# A helical minibinder on the surface of Csm2

The binder covered a helical patch on the CRISPR system Cms protein Csm2. Leucine, phenylalanine, methionine and tyrosine side chains gave the patch a nonpolar strip, bordered by lysines, arginines and acidic residues. The starting design, a 63-residue minibinder, lay against it with its second and third helices. All structures and changes in binding described here were a computational model's predictions rather than observations.

Target sequence: MSNGGLPKIVFWADEKAEMINPDLFSTVAEAWAKKIKEVGKIAKDKNKISQIRKFYDEVLLFSDRVKNEDQFKKMLPYLKMLNAKAAYADGRNHITKEFKDFIQDCVSLVNTKKDFDIFVKFFEAFMGFYRYYDELFDRRMRR

Starting binder sequence: METAEELVRRLALRLRERGASDEEAVLAAFSIVNELRDSPDSNFSPEEIKELYRIFFEVFDSN

Structure prediction before any mutation:
């Protein structure tokens, strides 16, 4: 019954025990990074790493400014604006639906500071794989 | 002509002097930095972008 061939993004294997999904920073991050890079190349070179990094940089700034649950609750509406920014980037043909879905799926899972901390680490893992696939798909020595 | 670093310092100072909230400053920083990286002929490296954010908040947070 699975659709799309992408693993479901799930942060917690057992949230009460504070057990993170063991595949999150590896298999899940890699599968999404590979797919998003692949579809971007097919769609006339959308999902350029420079466009993806804009979102990652904003998440990092949120992480720097949000140190506790009270600050997180105040910032949560603004974190959710990433969904609108992804929709605008999609509408400007900078990113594909798959990256917009990545953002929306991740943001939908962030309800607490602990969720947000996992999201930051997951996005970091994603960016590592994204850089790897970016270099792999553009391996030719060109200008 | 004003450099990107001069611009972010100036806007951060203005926000601090106005007493802007932390939330307002974060949104302003995103807007300014993304406008700069989207400018024609811009070629900011990831390191330069991180430095612009650091500079913005160095000024905004200063006493």
């Amino acid at each position: 019954m699975s659709n799309g061939g992408l693993p479901k993004i799930v942060f917690w294997a057992d949230e009460k025990a504070e057990m993170i999904n063991p595949d999150l920073f590896s298999t899940v991050a890699e599968a999404w990074a590979k797919k998003i890079k692949e579809v971007g190349k097919i769609a006339k070179d959308k999902n350029k790493i420079s466009q993806i990094r804009k979102f990652y940089d904003e998440v990092l700034l949120f992480s720097d400014r949000v140190k506790n649950e009270d600050q997180f609750k105040k910032m949560l509406p603004y974190l959710k604006m990433l969904n609108a920014k992804a929709a605008y980037a999609d509408g400007r043909n900078h990113i594909t639906k798959e990256f917009k879905d990545f953002i929306q799926d991740c943001v939908s899972l962030v309800n607490t500071k602990k969720d947000f901390d996992i999201f930051v680490k997951f996005f970091e893992a994603f960016m590592g794989f994204y850089r790897y696939y970016d270099e792999l798909f553009d391996r030719r020595m060109r200008r | 002509m004003e450099t990107a670093e001069e611009l972010v310092r100036r806007l951060a100072l203005r926000l601090r002097e106005r007493g802007a909230s932390d939330e307002e400053a974060v949104l302003a920083a995103f807007s300014i930095v993304n406008e700069l990286r989207d400018s024609p002929d811009s070629n900011f490296s990831p390191e330069e972008i991180k430095e612009l954010y650091r500079i913005f908040f160095e000024v905004f947070d200063s006493n």

On binder helix 2, Glu23, Val26, Leu27 and Phe30 shared the target's Tyr78, Met75, Phe62 and Leu61, while Asn34, Arg37 and Asp38 met its charged Lys54, Asp57 and Glu58. Helix 3 set Pro46 against target Arg53, and Tyr53 and Phe57 against Leu61. Binder Asp22 and Asp61 both formed salt bridges with target Arg65.

Each variant was made from the working design, the best one so far, and compared with it.

## The flanks at target Tyr78 and Arg65

The first variant combined Leu27 to Ile on helix 2 with Phe57 to Trp on helix 3, and it ranked lower than the starting design. Leu27 had rested on target Tyr78, and Phe57 on Leu61 and Arg65. Both swaps kept nonpolar character but changed shape, since isoleucine branches next to the backbone and tryptophan has a larger ring system. Either might have spoiled the fit, but the variant could not be placed reliably on the target, so its contacts were unknown.

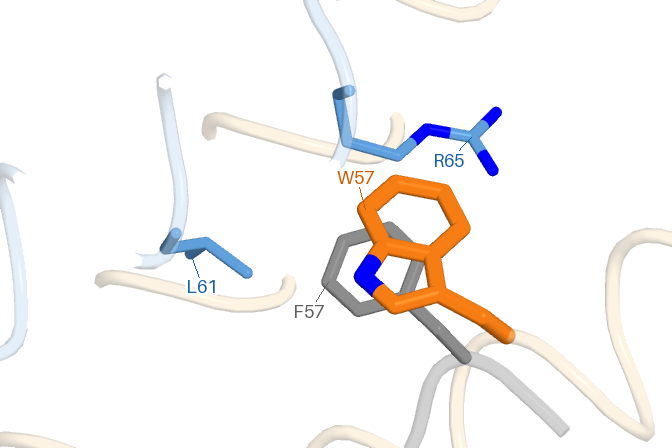
Phe57 to Trp beside target Leu61 and Arg65, with the old side chain in gray, the new one in orange and the target's residues in blue. Dashes in these pictures mark polar contacts in a single prediction; the text follows the consensus of the predictions, so the two can differ.

Swapping Glu23 to Arg together with Asp61 to Gly was predicted to diminish binding. Glu23 had lain against target Met75 and Tyr78, and Asp61 had paired with Arg65. No dependable structure emerged, but the variant had lost two negative charges and gained a positive one opposite a surface rich in basic residues. Glycine also cannot form a salt bridge and tends to loosen a helix. The starting design remained the working design.

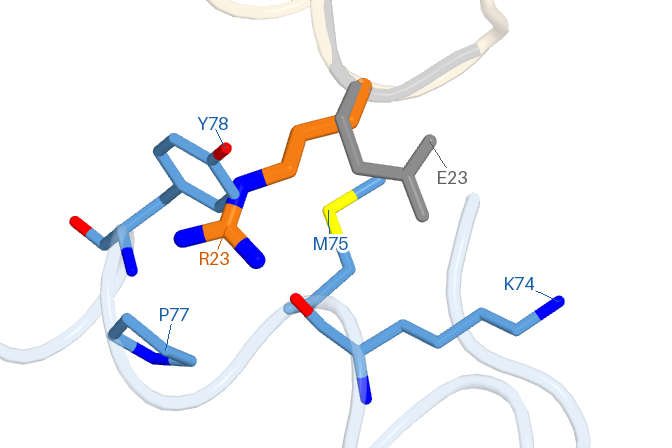
Glu23 to Arg, laid onto the earlier design's pose, near target Lys74, Met75, Pro77 and Tyr78.

## Helix 2 across target Lys54 to Phe62

Phe30 to Ile, made alone in the middle of helix 2, was predicted to boost binding. The phenyl ring had touched target Glu58, Leu61 and Phe62. Isoleucine kept the first two contacts, and binder Val26, one turn away, gained a contact with Leu61. A smaller nonpolar side chain may have let the helix settle more comfortably against the target. Ile30 was carried forward.

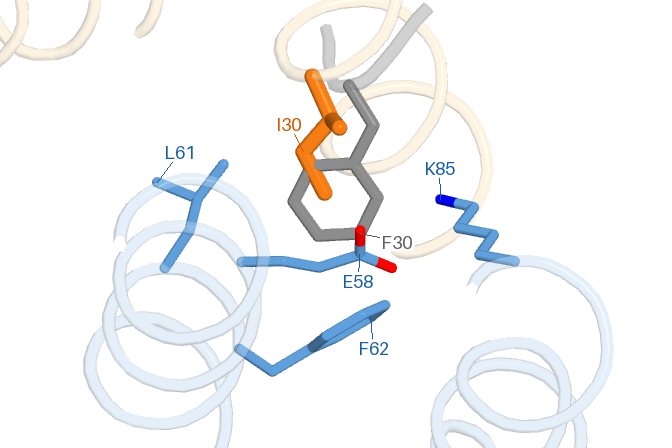
Phe30 to Ile among target Glu58, Leu61, Phe62 and Lys85.

A variant carrying Asn34 to Gln and Pro46 to Glu ranked far lower. Asn34 had sat against target Lys54, and Pro46, early in helix 3, against Arg53. Glutamine lengthened the amide side chain by one carbon, while glutamate replaced a rigid ring with a flexible acid. An acid near an arginine might have seemed attractive, but the model found no convincing arrangement for the complex, and the two swaps could not be judged separately.

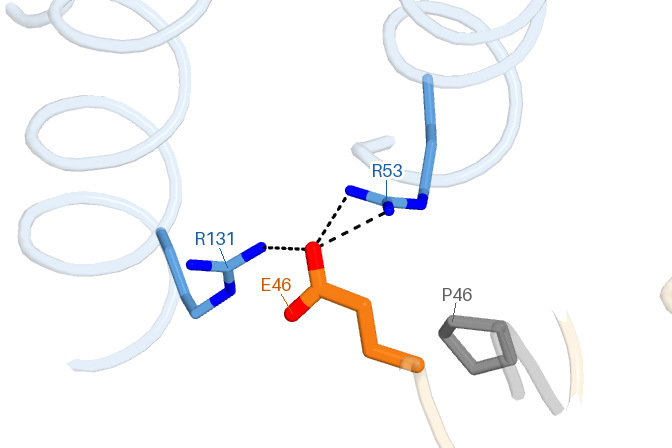
Pro46 to Glu near target Arg53 and Arg131.

Predicted binding diminished with Arg37 to Ile and Phe60 to Ile. Arg37 had done two jobs, lying along target Lys54 and forming a salt bridge with Asp57, whereas Phe60 on helix 3 had only grazed Arg65. Isoleucine lacks both the reach and the charge of arginine, so losing the bridge was a plausible cause. The variant's placement was uncertain, however, and the swap at position 60 may also have mattered.

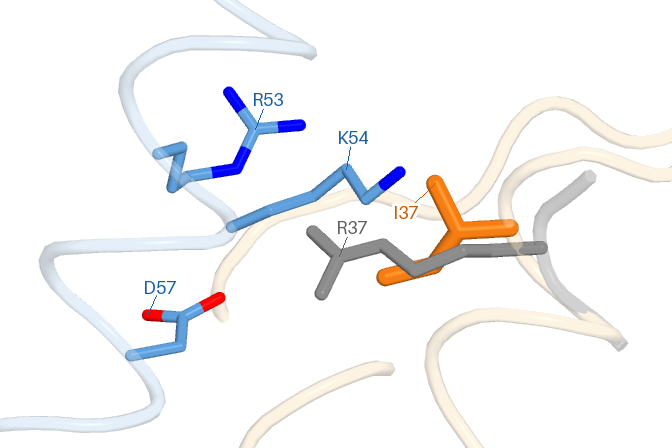
Arg37 to Ile facing target Arg53, Lys54 and Asp57.

Val26 to His, paired with Tyr53 to Glu, was predicted to diminish binding greatly. In the working design, Val26 had nestled against target Leu61, Phe62 and Arg65, and Tyr53 had covered Leu61 from helix 3. The swaps brought a polar ring and a charge to the same nonpolar spot. Such groups are costly to remove from water without bonding partners, which could explain the result, though there was no trustworthy structure to confirm it.

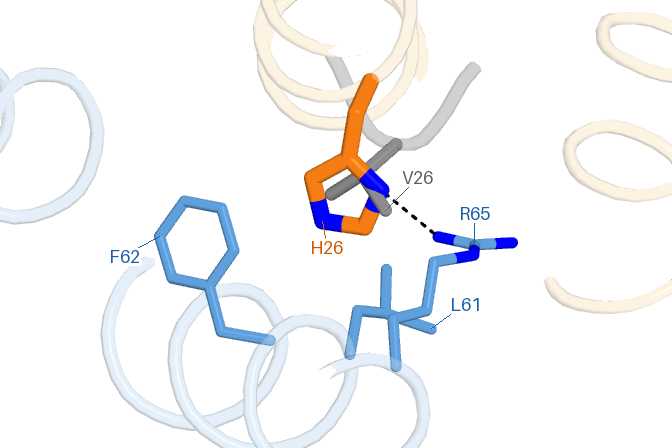
Val26 to His beside target Leu61, Phe62 and Arg65.

The combination of Ile30 to His and Asp61 to Glu ranked far below the working design. Ile30 had contacted target Glu58 and Leu61, and binder Asp61 had been bridged to Arg65. Histidine returned a ring, now a polar one, to position 30, while glutamate kept the charge at position 61 but extended its reach. With the binding geometry unresolved, neither swap could be singled out, and both were dropped.

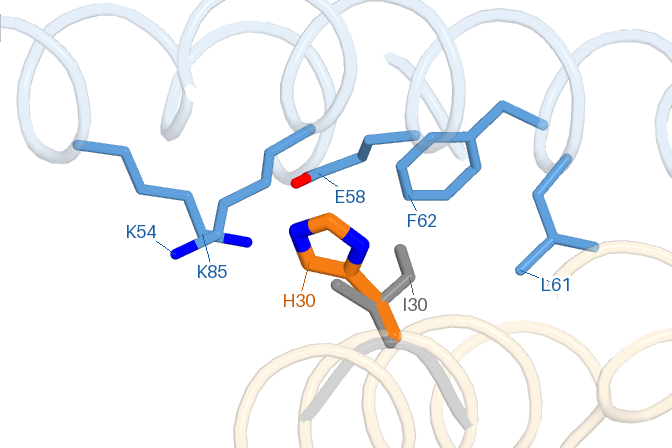
Ile30 to His, laid onto the earlier design's pose, among target Lys54, Glu58, Leu61, Phe62 and Lys85.

## Helix 3 and the preceding loop

Changing Ile49 to Lys and Phe57 to Gln, both on helix 3, sent the design far down the ranking. Ile49 had only brushed target Asp57, while Phe57 had spanned Leu61 and Arg65. The model could not settle on a complex. Lysine offered a possible partner for the target's aspartate, but any benefit was presumably outweighed by the loss of nonpolar surface at one or both positions.

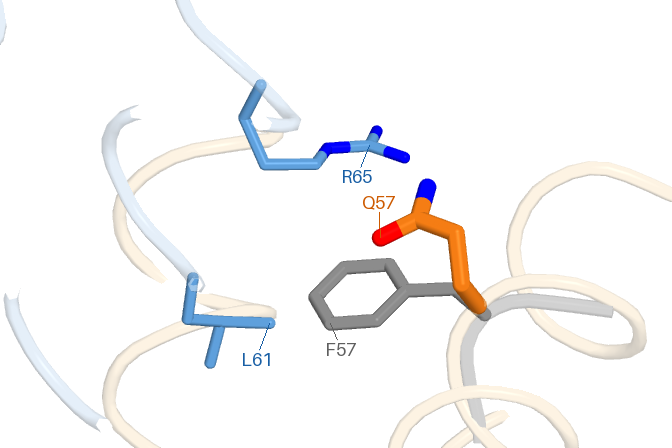
Phe57 to Gln, laid onto the earlier design's pose, next to target Leu61 and Arg65.

Phe57 to His, on its own, was predicted to diminish binding sharply. Histidine preserved a flat ring, but a smaller and more polar one, probably a poorer cover for target Leu61 and the hydrocarbon stretch of Arg65. This single swap was enough to leave the binder without a well-defined position on the target.

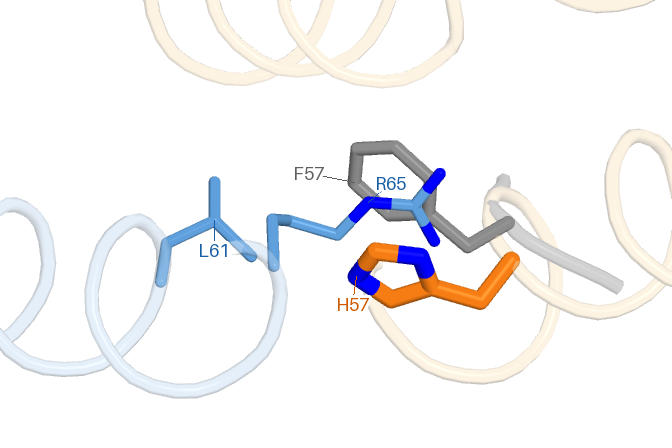
Phe57 to His, laid onto the earlier design's pose, by target Leu61 and Arg65.

Phe57 to Leu also ranked far lower. Leucine retained nonpolar character without a ring, and its contacts with target Leu61 and Arg65 could not be established. Taken with the histidine, glutamine and tryptophan variants, this suggested that the site needed the particular size and flat, nonpolar face of a phenyl group. Phe57 stayed.

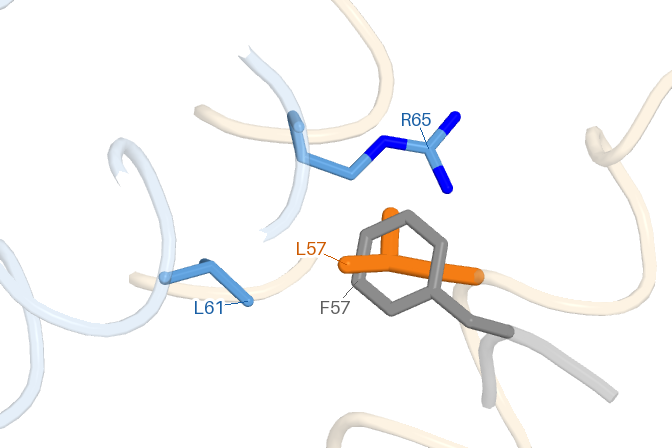
Phe57 to Leu alongside target Leu61 and Arg65.

Asp41 to Gly, in the loop between helices 2 and 3, was predicted to boost binding. Neither residue made a lasting contact with the target, so the contacts did not explain the gain. Glycine can adopt backbone angles that strain other residues, and it may have eased the turn between the two helices. Gly41 joined Ile30 in the working design.

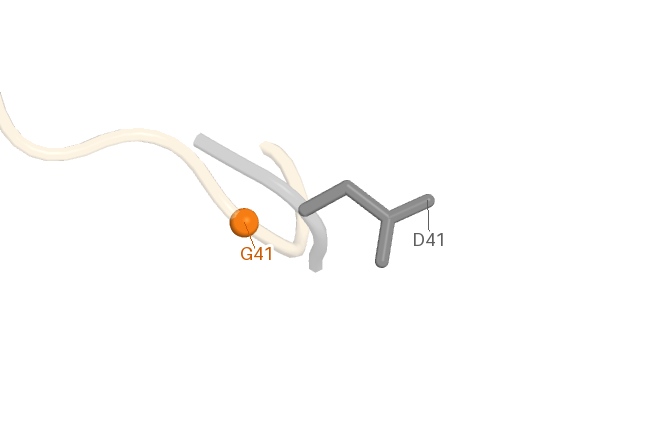
Asp41 to Gly, with no target residue close enough to be drawn.

With Tyr53 to Thr, predicted binding diminished steeply. The tyrosine ring had reached from helix 3 to target Leu61. Threonine kept a hydroxyl group but was much shorter and less suited to a helix, and the resulting complex was too uncertain to interpret. Together with the earlier variant carrying glutamate here, it pointed to the broad ring as the useful feature.

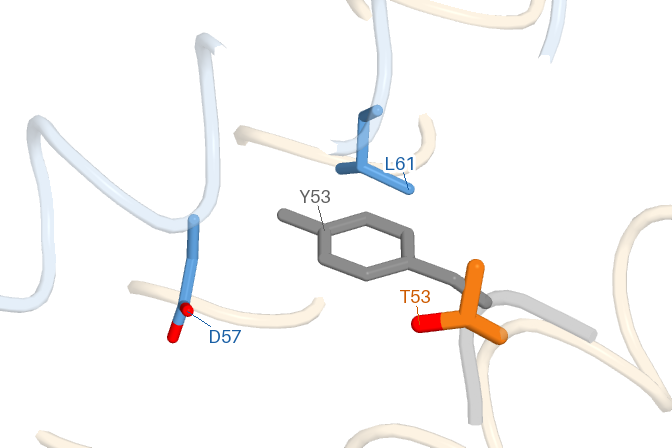
Tyr53 to Thr opposite target Asp57 and Leu61.

## Helix 2 from target Glu58 to Tyr78

A variant with Glu23 to Ser and Ile30 to Val ranked higher. Glu23 had by then been touching target Lys74, Met75 and Tyr78, and serine reached only Tyr78. Ile30, which in this working design met Glu58, Leu61 and Phe62, gave way to a valine that met only Glu58.

Elsewhere, binder Asp22 came to rest against target Arg65, while Val26 lost its contact with Arg65, Asn34 its hydrogen bond to Glu58, and Pro46 its contact with Arg53. The thinner set of contacts did not account for the gain, although it hinted at a small shift of the binder. Both swaps were carried forward.

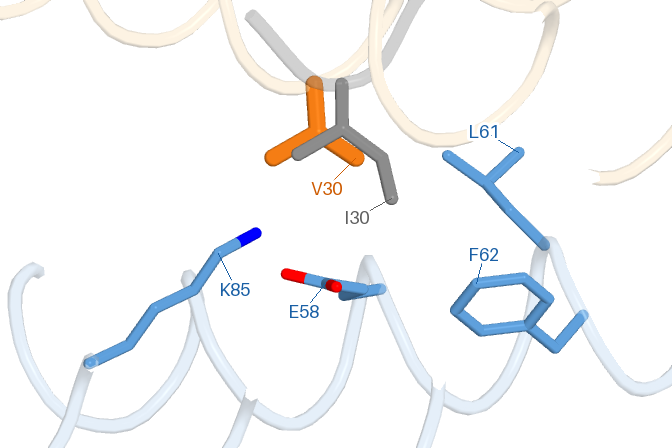
Ile30 to Val near target Glu58, Leu61, Phe62 and Lys85.

Reversing one of them, Val30 to Ile, was predicted to diminish binding greatly. Isoleucine added target Leu61 to the Glu58 contact, and binder Pro46 returned to Arg53, while Asp22 no longer packed against Arg65. This variant isolated position 30 and showed that the model preferred valine in this setting. The extra methylene group may have propped helix 2 in a less favorable position, even as it touched more of the target.

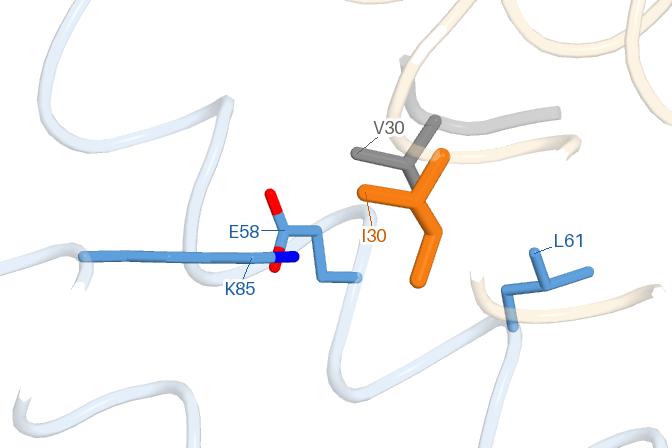
Val30 to Ile beside target Glu58, Leu61 and Lys85.

Arg10 to Lys together with Val30 to Ile likewise ranked far lower. Position 10, on helix 1, had no persistent target contact with either side chain. Ile30 again touched target Glu58 and Leu61, and Pro46 regained Arg53. The resemblance to the previous variant suggested that isoleucine was the main liability and that lysine did not offset it.

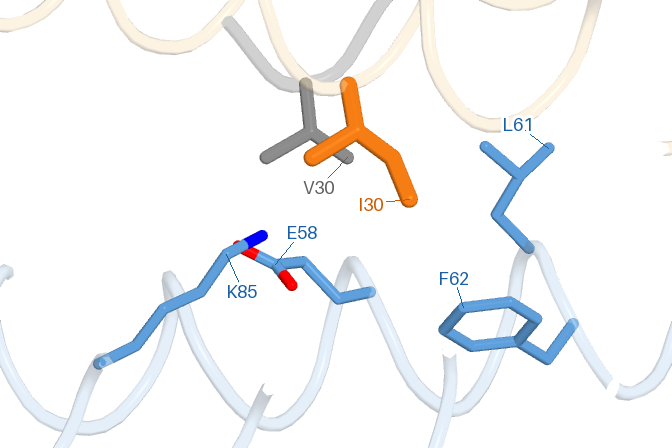
Val30 to Ile with target Glu58, Leu61, Phe62 and Lys85 around it.

Ser23 to Glu, combined with Ser39 to Gln, was predicted to boost binding. The restored glutamate extended position 23 from target Tyr78 alone to Lys74, Met75 and Tyr78. Its longer side chain could lie along those residues and bring a negative charge near the lysine. Position 39, in the loop, had no regular target contact before or after. Glu23 offered the more visible explanation, but neither swap was tested alone, and both entered the working design.

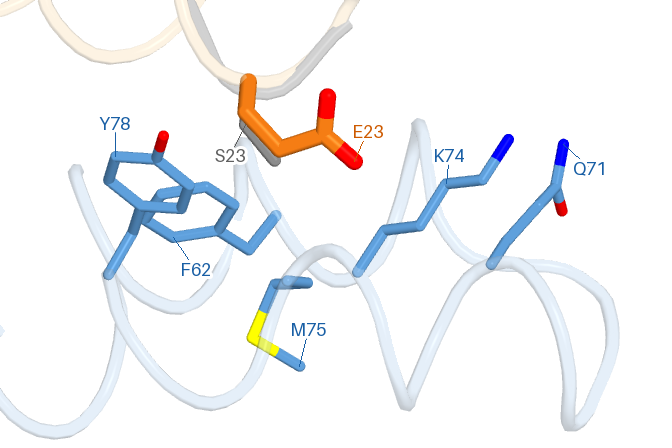
Ser23 to Glu among target Phe62, Gln71, Lys74, Met75 and Tyr78.

The pairing of Asp22 to Gln with Val30 to Ile ranked lower. Gln22 still lay against target Arg65 but traded the salt bridge for hydrogen bonds to that residue, including its backbone. Ile30 spread over Glu58, Leu61 and Phe62, binder Asn34 recovered its hydrogen bond to Glu58, and Tyr53 lost a contact with target Asp57. Since isoleucine had already been unfavorable alone, the decline could not be assigned to the missing charge.

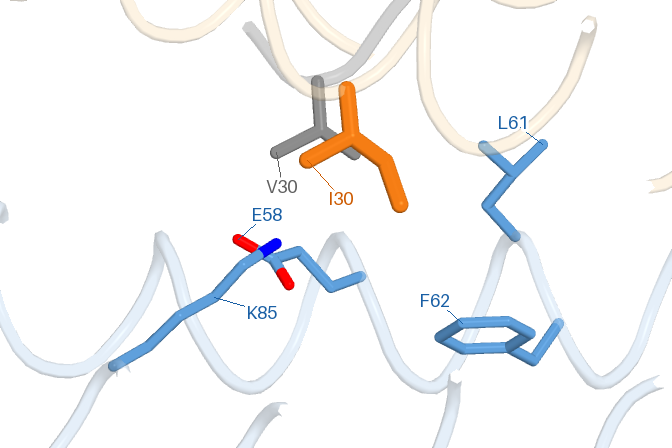
Val30 to Ile facing target Glu58, Leu61, Phe62 and Lys85.

Val30 to Ile with Lys50 to Arg was predicted to diminish binding. On helix 3, Lys50 had made no sustained contact, and arginine only skimmed target Leu60. Ile30 once more reached Glu58, Leu61 and Phe62, with Asn34 gaining its hydrogen bond and Tyr53 losing Asp57. The repeated pattern suggested that extra bulk at position 30 altered the seating of both helices. Val30 and Lys50 were retained.

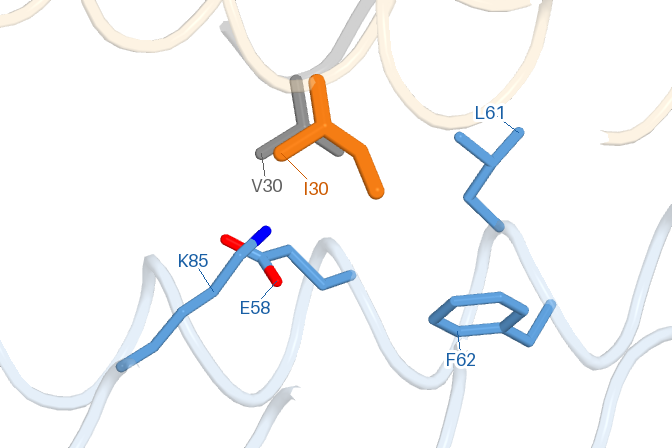
Val30 to Ile amid target Glu58, Leu61, Phe62 and Lys85.

## The interface as a whole

The best design overall came from the variant with Ser23 to Glu and Ser39 to Gln. It ranked far higher than the starting design, and its interface was predicted with confidence. Its net changes were Phe30 to Val, Ser39 to Gln and Asp41 to Gly, of which only the first touched the target.

Final binder sequence: METAEELVRRLALRLRERGASDEEAVLAAVSIVNELRDQPGSNFSPEEIKELYRIFFEVFDSN

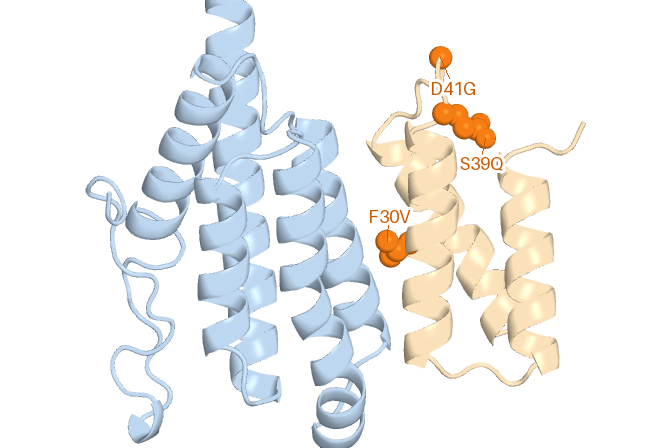
The whole final complex, with the target in pale blue, the binder in pale orange and the side chains that differ from the start as orange spheres.

## What Csm2 wants from a binder

The predictions favored nonpolar cover around target Leu61, supplied by binder Val26, Tyr53 and Phe57. The evidence was strongest for the two aromatic residues, where single swaps to smaller side chains carried large predicted costs. Position 30, opposite target Glu58, called for a small nonpolar residue: isoleucine ranked above phenylalanine, and valine above isoleucine, despite touching less of the target.

Around this center, the favored designs matched the target's charges. Binder Asp22 and Asp61 paired with target Arg65, Asp38 with Lys54, and Arg37 with Asp57. Glu23 and Leu27 covered Tyr78, Asn34 lay on Lys54, and Pro46 met Arg53. Support for these individual choices was weaker, because they were changed only in pairs or, for Asp38, not at all. Away from the target, glycine was preferred to aspartate at loop position 41.

The predictions argued against bulk at position 30, replacing either aromatic ring, bringing polar groups onto the nonpolar strip and giving up the surrounding salt bridges. They also cautioned against choosing a side chain merely because it reached more of the target.